# Substitutions in a minibinder for a Sulfuricaulis protein

The target is a PEP-CTERM protein-sorting domain-containing protein from Sulfuricaulis.

Target sequence: MPASAATVYTNDFQGTIGSEWSDTSVASAPNPDYAGTRLFLGEFGNETVSLSLNGLPAHGFTTVSFSLYLIRSWDGNDTTQVNGDPLGPDTWSLGVAGGSTLLSATFSNGNPAGQSYAPSPGAPSCNTGYNAVYPAGTYNPMTGAAECYSLGYTFTDPVNNRPEEWMDSVYNLSFTFAHNSSDLVLNFSASGLQGLADESWGLDNMQVAVAPVPVPPAVWLFGSGLLGLVGIARRKARAL

Starting binder sequence: DEEEAFEEAKAEFDGLDKIEQKVVLVMLMEAGYDAKKGEDGEFTEEDFNQVLDDLGVDSELKDQQSQQFRQFLEEVRR

Predicted structure:
């Protein structure tokens, strides 16, 4: 029988965090979750944090899934200069060491700055009261976030003396990529941030799974059937 | 017939676990790109999203795979 998908790593950061992480810092969100204290890997600034897994069973694909916490005043695409330093772009990235970039995008928790991240065209934002008009390829703050303002972090703008505001977002992300080495290194990073009091990030609910390459007949059937469906759907739309 | 072939493929897809489905979708993303490139055409984000809709994937899986397709297009256009 062919091998099936297998989970090879999980961590909800409520307990042990080992040397598989290049940085084992743990933070507690101000707001609890349903299980009580909401612990996560973080808070991080302008840095790369790596997950290293070794001795993986034979596989052809890897899937990484996790929650990304974006904390305080992420400025997205905003390049406005403050004291000679741009506010952004505030970029978050995930890559496979020796391999491809899985994501590189800007994120915004703030009005009026937009972000380059959106999971799909027309994805909603949980920050729905904002009415800015953005250039093509730029989206409302918090587009695609699973939660807004739920971690309990606040930010006060000391320059403009604005009142304290709730400012955080949660994204549930998952990436599947070709991989067949017994060793995996994932690099999670941010750049463009002004310091932890202004912007930080963290990781939670980490899962890594591996899977074989599907057997050739099933893959061939899926490929021909689904590509044929693209043609069938287009023919139906035009004819009827 | 093409409609019957699709329903058989969809039934096989629906029987896969979530991780296996993601693997199949990544392979279809690449196959669709290669097929359209071979015809001097373009496999667009709209095209791939139609595949996802036709398969009836839930919104979370659709979002994940659509974002991967955007990143894939950036990589192949380099």
């Amino acid at each position: 029988m062919p091998a099936s998908a297998a989970t090879v790593y999980t961590n909800d950061f409520q307990g042990t965090i080992g040397s598989e992480w290049s940085d084992t810092s743990v933070a507690s969100a101000p707001n609890p979750d349903y299980a009580g204290t909401r612990l996560f890997l973080g808070e991080f600034g302008n840095e790369t944090v790596s997950l290293s897994l070794n001795g993986l069973p034979a596989h052809g694909f890897t899937t990484v899934s996790f929650s990304l916490y974006l904390i305080r005043s992420w400025d997205g695409n905003d390049t406005t200069q403050v004291n000679g330093d741009p506010l952004g772009p505030d970029t978050w990235s995930l890559g496979v060491a020796g391999g491809s970039t899985l994501l590189s995008a800007t994120f915004s928790n703030g009005n009026p700055a937009g972000q380059s991240y959106a999971p799909s065209p027309g994805a909603p934002s949980c920050n729905t009261g904002y009415n800015a008009v953005y250039p093509a390829g730029t989206y409302n703050p918090m587009t695609g976030a699973a939660e807004c303002y739920s971690l309990g972090y606040t930010f006060t703008d000391p320059v403009n003396n604005r009142p304290e505001e709730w400012m955080d977002s949660v994204y549930n992300l998952s990436f599947t990529f070709a991989h067949n080495s017994s060793d995996l290194v994932l690099n999670f990073s941010a750049s463009g941030l002004q310091g932890l009091a202004d912007e930080s990030w963290g990781l939670d609910n980490m899962q890594v799974a591996v899977a074989p390459v599907p057997v050739p007949p099933a893959v061939w059937l899926f490929g021909s059937g689904l590509l044929g469906l693209v043609g069938i759907a287009r023919r139906k739309a035009r004819a009827l | 017939d093409e409609e019957e072939a699709f329903e058989e493929a969809k039934a096989e897809f629906d029987g896969l676990d979530k991780i296996e489905q993601k693997v199949v979708l990544v392979m279809l993303m690449e196959a669709g790109y290669d097929a359209k490139k071979g015809e001097d055409g373009e496999f667009t984000e709209e095209d791939f999203n139609q595949v996802l809709d036709d398969l009836g994937v839930d919104s979370e899986l659709k979002d994940q795979q659509s974002q991967q397709f955007r990143q894939f297009l950036e990589e192949v256009r380099r």

All structures and effects on binding here are computed predictions, not measurements.

## Design 1

How does G to E at position 41 look for predicted binding? Unremarkable, with binding about unchanged, so the starting design stays. Neither side chain makes steady target contact from this binder loop. The binder's Q68 loses its packing against target F175 and T176, at no apparent cost.

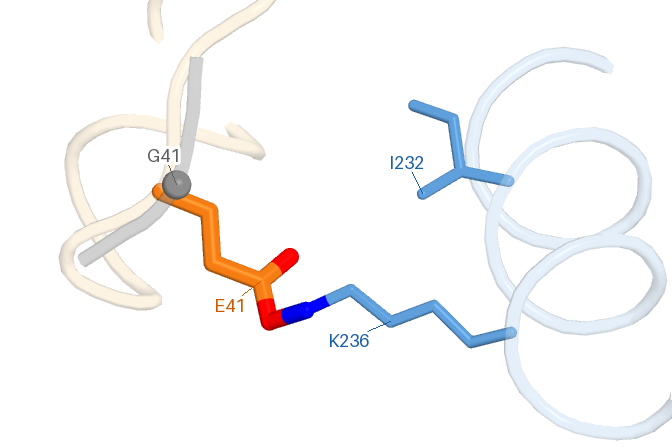
G to E at position 41 near target I232 and K236, with the old side chain gray, the new one orange and target residues blue. Dashes in these pictures mark polar contacts in a single prediction; some don't hold up in repeat predictions, and the text doesn't count them.

## Design 2

Should Q to N at position 71 be considered a gain-of-binding variant? No, it is predicted to lose binding and is dropped. In helix 4, Q71 rests against target T101 and L102. The shorter asparagine touches L102 and L103 and hydrogen-bonds to the L102 backbone, but no longer meets T101. Glutamine's reach may matter more than the added bond.

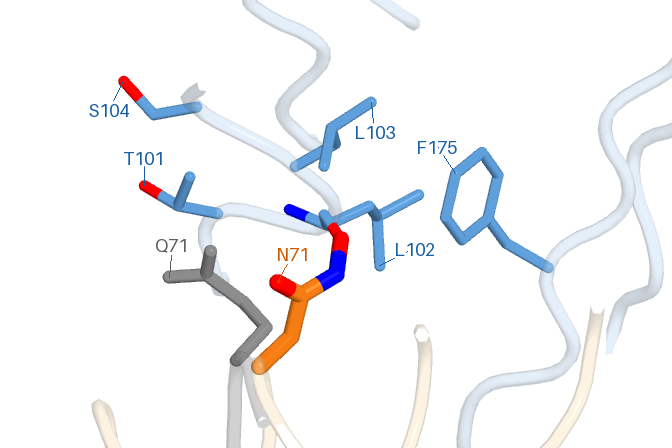
Q to N at position 71, with target T101, L102 and L103.

## Design 3

Would K to L at position 22 bind more weakly than the best design so far, or more strongly? Much more weakly, by prediction, so lysine stays. In helix 2, K22 hydrogen-bonds to target S174 and lies against T176. Leucine keeps only the T176 contact. The lost bond need not be the cause: a bulky, branched hydrocarbon may simply fit poorly among these polar residues.

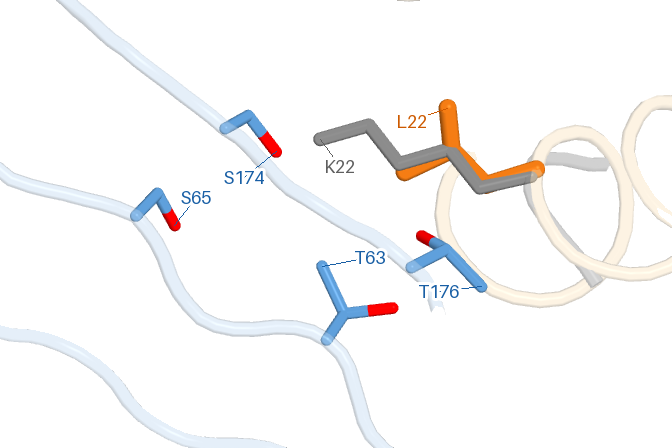
K to L at position 22, with target S174 and T176.

## Design 4

How does M to Y at position 27 compare with the best design so far in predicted affinity? It falls short and is set aside. Both side chains reach from helix 2 to target F61 and P214. Despite gains elsewhere, the binder's Q64 loses target S174, and its Q67 loses L103 and a backbone hydrogen bond to P119. The large, rigid ring may shift how the binder sits.

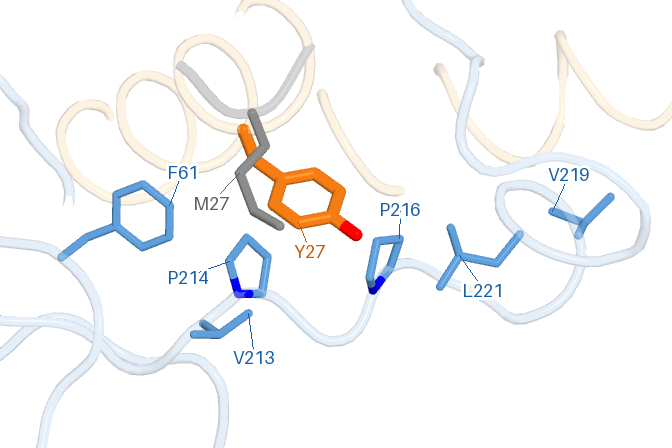
M to Y at position 27, with target F61 and P214.

## Design 5

What is the outlook for M to I at position 27? Predicted binding is about the same, and methionine remains. Isoleucine preserves the contacts with target F61 and P214, suggesting that this hydrophobic patch accepts a medium-sized aliphatic side chain more readily than tyrosine.

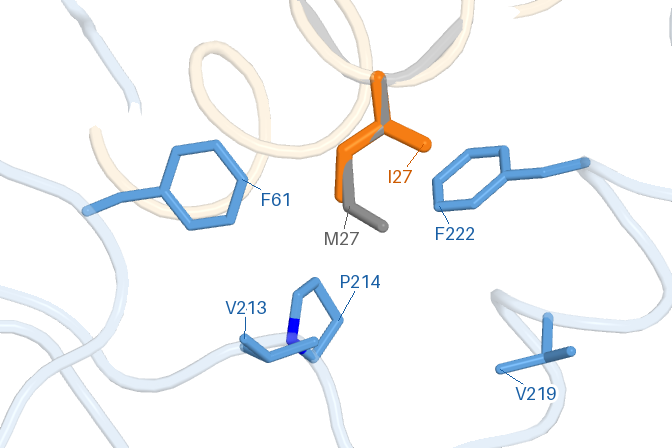
M to I at position 27, with target F61 and P214.

## Design 6

Does V to L at position 26 count as a gain in binding? No, a large loss is predicted, and valine stays. From helix 2, V26 sits against target T176. Leucine meets F61 instead, and the binder's Q71 loses target T101. The space beside T176 may be too tight for one more carbon.

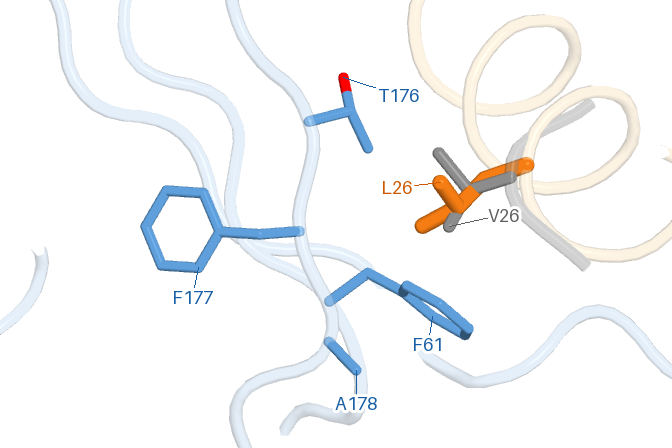
V to L at position 26, with target F61 and T176.

## Design 7

Would E to D at position 12 weaken or strengthen predicted binding? Probably neither, so it is not kept. Both acidic side chains only graze target L221 from helix 1, leaving little to lose by shortening. Helix 4 sheds contacts with target L103, T176 and T101 without an evident penalty.

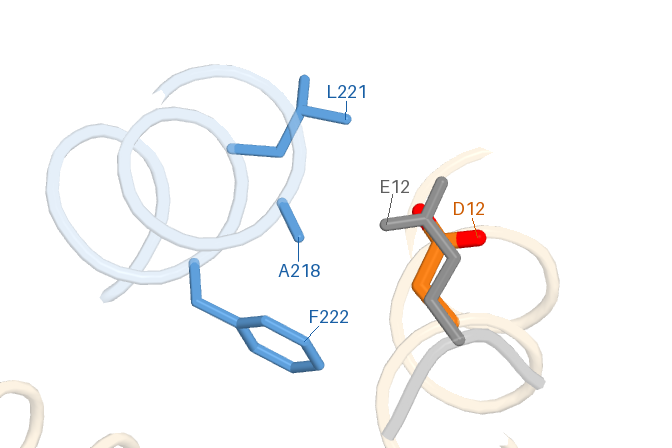
E to D at position 12, with target L221.

## Design 8

How does V to P at position 26 measure up to the best design so far? Its predicted affinity falls far short, and it is discarded. Valine packs against target T176, whereas the proline variant yields no reliable bound structure to inspect. Proline lacks the backbone NH that a helix needs, so it may distort helix 2.

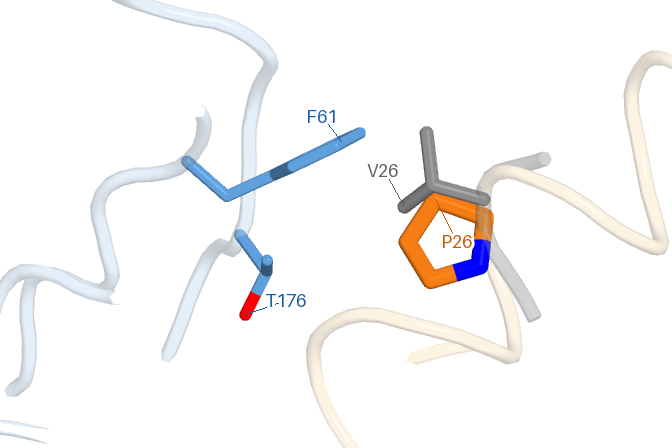
V to P at position 26, with target F61 and T176.

## Design 9

How does V to P at position 51 look? Poor: predicted binding deteriorates, and valine remains. V51, in helix 3, has no stable target contact. Proline gains one with target L229, and the binder's Q50 reaches target A233, but its Q68 stops packing against F175 and T176. Strain in the helix may outweigh the new contacts.

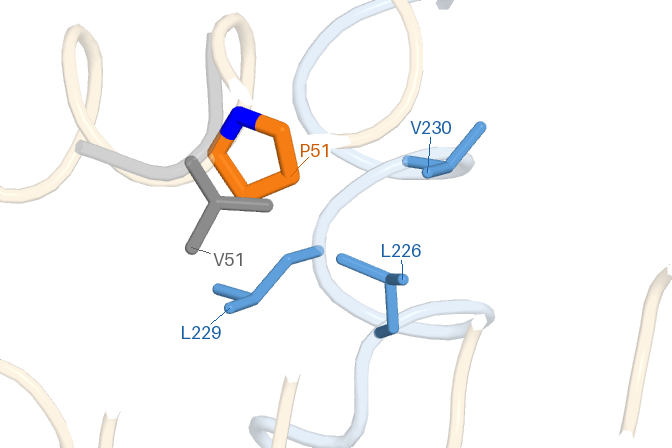
V to P at position 51, with target L226, L229 and V230.

## Design 10

Is Q to K at position 68 a gain-of-binding variant? No, it is predicted to lose binding heavily and is dropped. Q68, in helix 4, lies against target F175 and T176 and hydrogen-bonds to the T176 backbone. With lysine, the binder cannot be placed with confidence. A neutral amide, able to both donate and accept hydrogen bonds, plausibly suits this strand better than a positive charge.

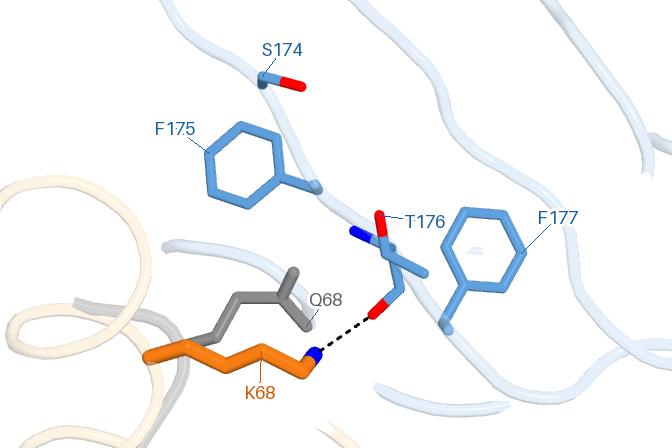
Q to K at position 68, with target F175 and T176.

## Design 11

Would Q to D at position 64 bind more weakly or more strongly? More weakly, the prediction says, so glutamine stays. Q64, in helix 4, packs against target S174, which the shorter, charged aspartate hardly reaches. The binder's Q68 also loses its packing on T176. Keeping hold of S174 may take a longer polar side chain.

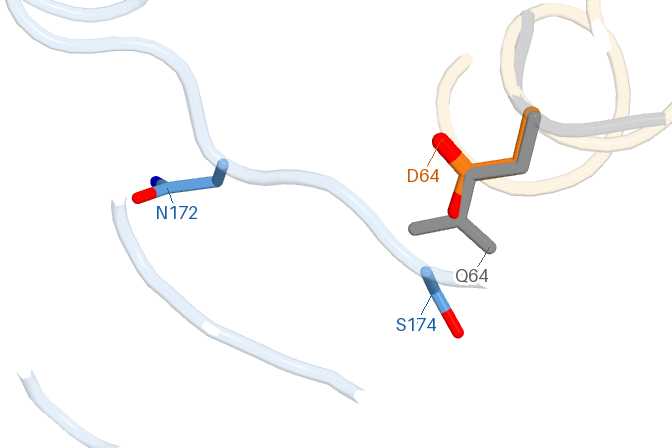
Q to D at position 64, with target N172 and S174.

## Design 12

How does Q to V at position 67 compare in predicted affinity? It outperforms the starting design and becomes the best design so far. In helix 4, Q67 touches target L103 and Y117 and shares a backbone hydrogen bond with P119. Valine gives up L103 and that bond, and packs against Y117 and P119, whose rings probably favor a compact hydrophobic partner. The binder's E12 also reaches target P217, and its R70 hydrogen-bonds to the P119 backbone, though that bond appears in poorer designs too.

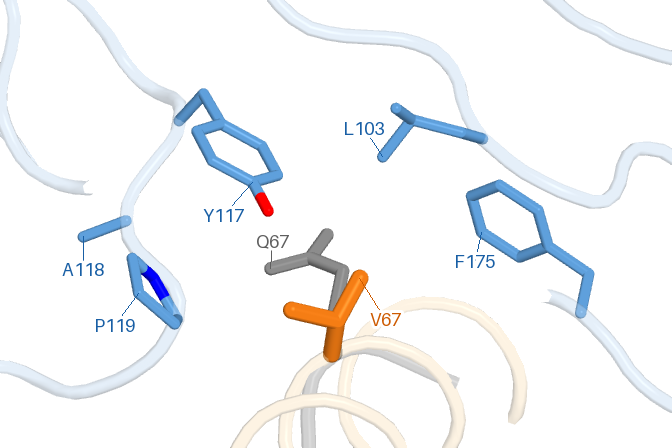
Q to V at position 67, with target L103, Y117 and P119.

## Design 13

With V67 in place, how does D to G at position 40 look? Predicted binding is essentially unchanged, and aspartate is retained. Neither residue holds a contact with the target from this binder loop, which likely explains why removing the charge matters so little.

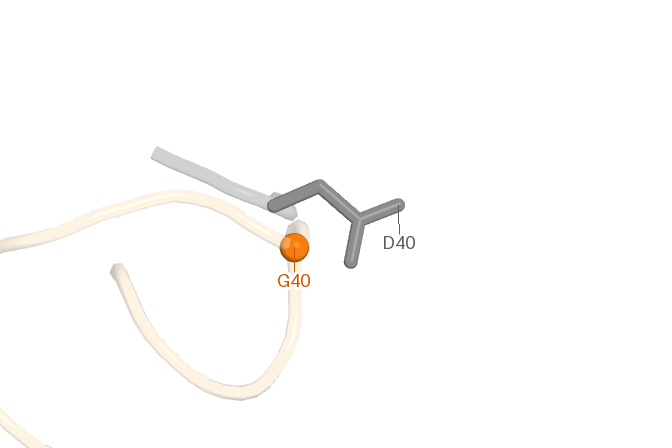
D to G at position 40, with no target residue close enough to be drawn.

## Design 14

Should E to N at position 75 be counted as a gain in binding? Yes, it is predicted to gain binding, and it joins V67 in the best design so far. E75, in helix 4, only brushes target T101, while asparagine hydrogen-bonds to that residue's backbone. The short, neutral amide can donate a hydrogen bond, as glutamate normally cannot, which may explain the benefit.

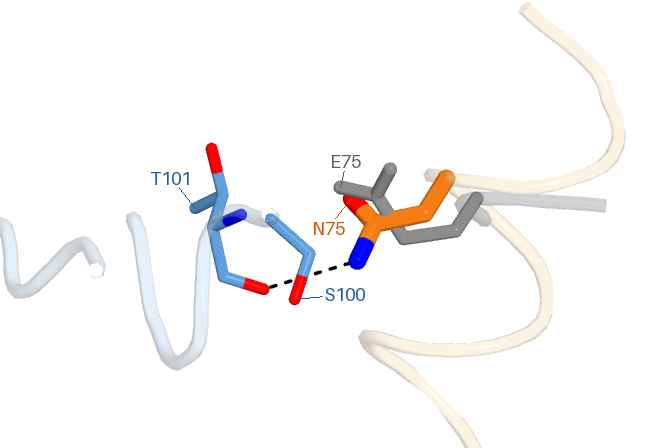
E to N at position 75, with target S100 and T101.

## Design 15

Would V to P at position 23 make predicted binding weaker or stronger? It comes out roughly equal, so valine stays. V23, in helix 2, contacts target F61 and P214. Proline keeps both and adds T176, while the binder's V24 reaches P214. Its small nonpolar ring seems to fill the same role, although the contacts do not explain why the helix tolerates it here.

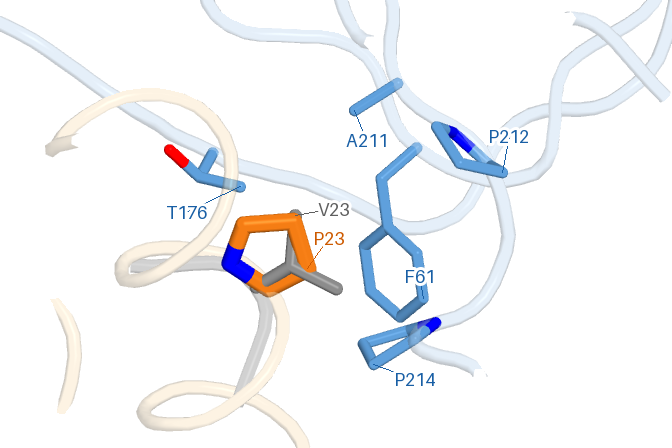
V to P at position 23, with target F61, T176 and P214.

## Design 16

Where does Q to L at position 64 stand against the best design so far? It falls short in predicted affinity and is not adopted. Leucine trades glutamine's contact with target S174 for one with L173, and the binder's Q68 no longer packs on T176. As with aspartate, moving away from S174 may be the cost.

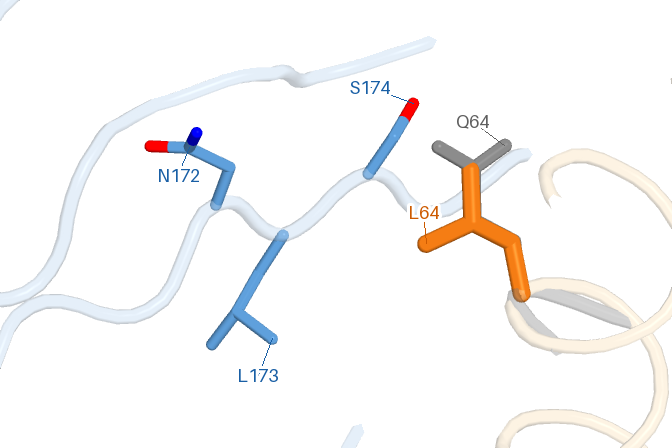
Q to L at position 64, with target L173 and S174.

## Design 17

What is the outlook for D to E at position 54? Predicted binding holds about level, and aspartate stays. D54, in helix 3, now only skims target L229. The longer glutamate forms a salt bridge with target K236, and the binder's V51 picks up L229. Such a charge pair may add little if water competes for both partners.

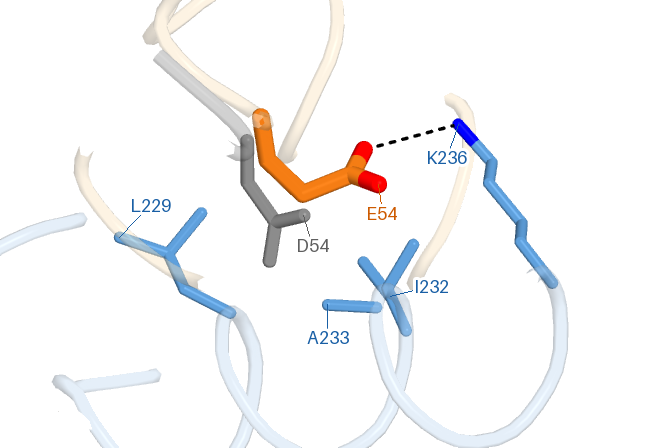
D to E at position 54, with target L229 and K236.

## Design 18

Is K to A at position 22 a gain-of-binding variant? No, its predicted effect is neutral, and lysine is kept. Alanine loses the hydrogen bond to target S174 but still touches T176, to which the binder's Q64 now hydrogen-bonds. Lysine's bond thus looks dispensable, pointing to shape as leucine's problem, though leucine was tried before positions 67 and 75 changed.

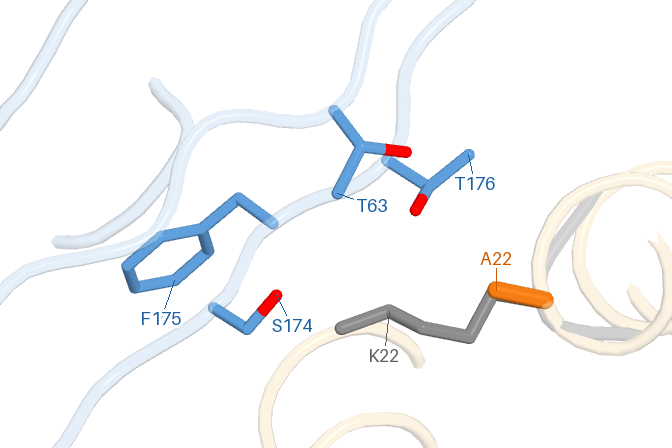
K to A at position 22, with target S174 and T176.

## The resulting binder

Design 14 is the best overall. It carries Q to V at position 67 and E to N at position 75, and its predicted binding is far better than the starting design's, with a confidently modelled interface.

Final binder sequence: DEEEAFEEAKAEFDGLDKIEQKVVLVMLMEAGYDAKKGEDGEFTEEDFNQVLDDLGVDSELKDQQSVQFRQFLENVRR

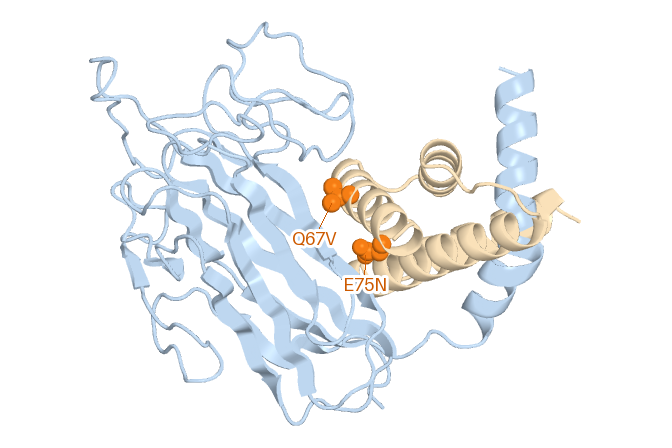
The whole final complex, with the target pale blue, the binder pale orange and the side chains that differ from the start as orange spheres.

## What the target wants from a binder

Along binder helix 4, the predictions favor a compact hydrophobic residue at 67, against target Y117 and P119, flanked by neutral amides. These are glutamine at 64 for target S174, at 68 for F175 and T176, and at 71 for T101 through S104, plus asparagine at 75 for the T101 backbone.

In helix 2, they favor modest nonpolar side chains: valine at 26 against target T176, and valine or proline at 23 and methionine or isoleucine at 27 against F61 and P214. Position 22 accepts lysine or alanine. Binder F6, A9, L28 and A31 cover the target's hydrophobic stretch from W220 to L229, but were not varied.

The predictions disfavor added bulk at 26 and 27, leucine at 22, proline at 26 or 51, aspartate or leucine at 64, lysine at 68 and shortening at 71. The substitutions tried at 12, 40, 41 and 54 make little computed difference, and a new contact alone does not ensure better predicted binding.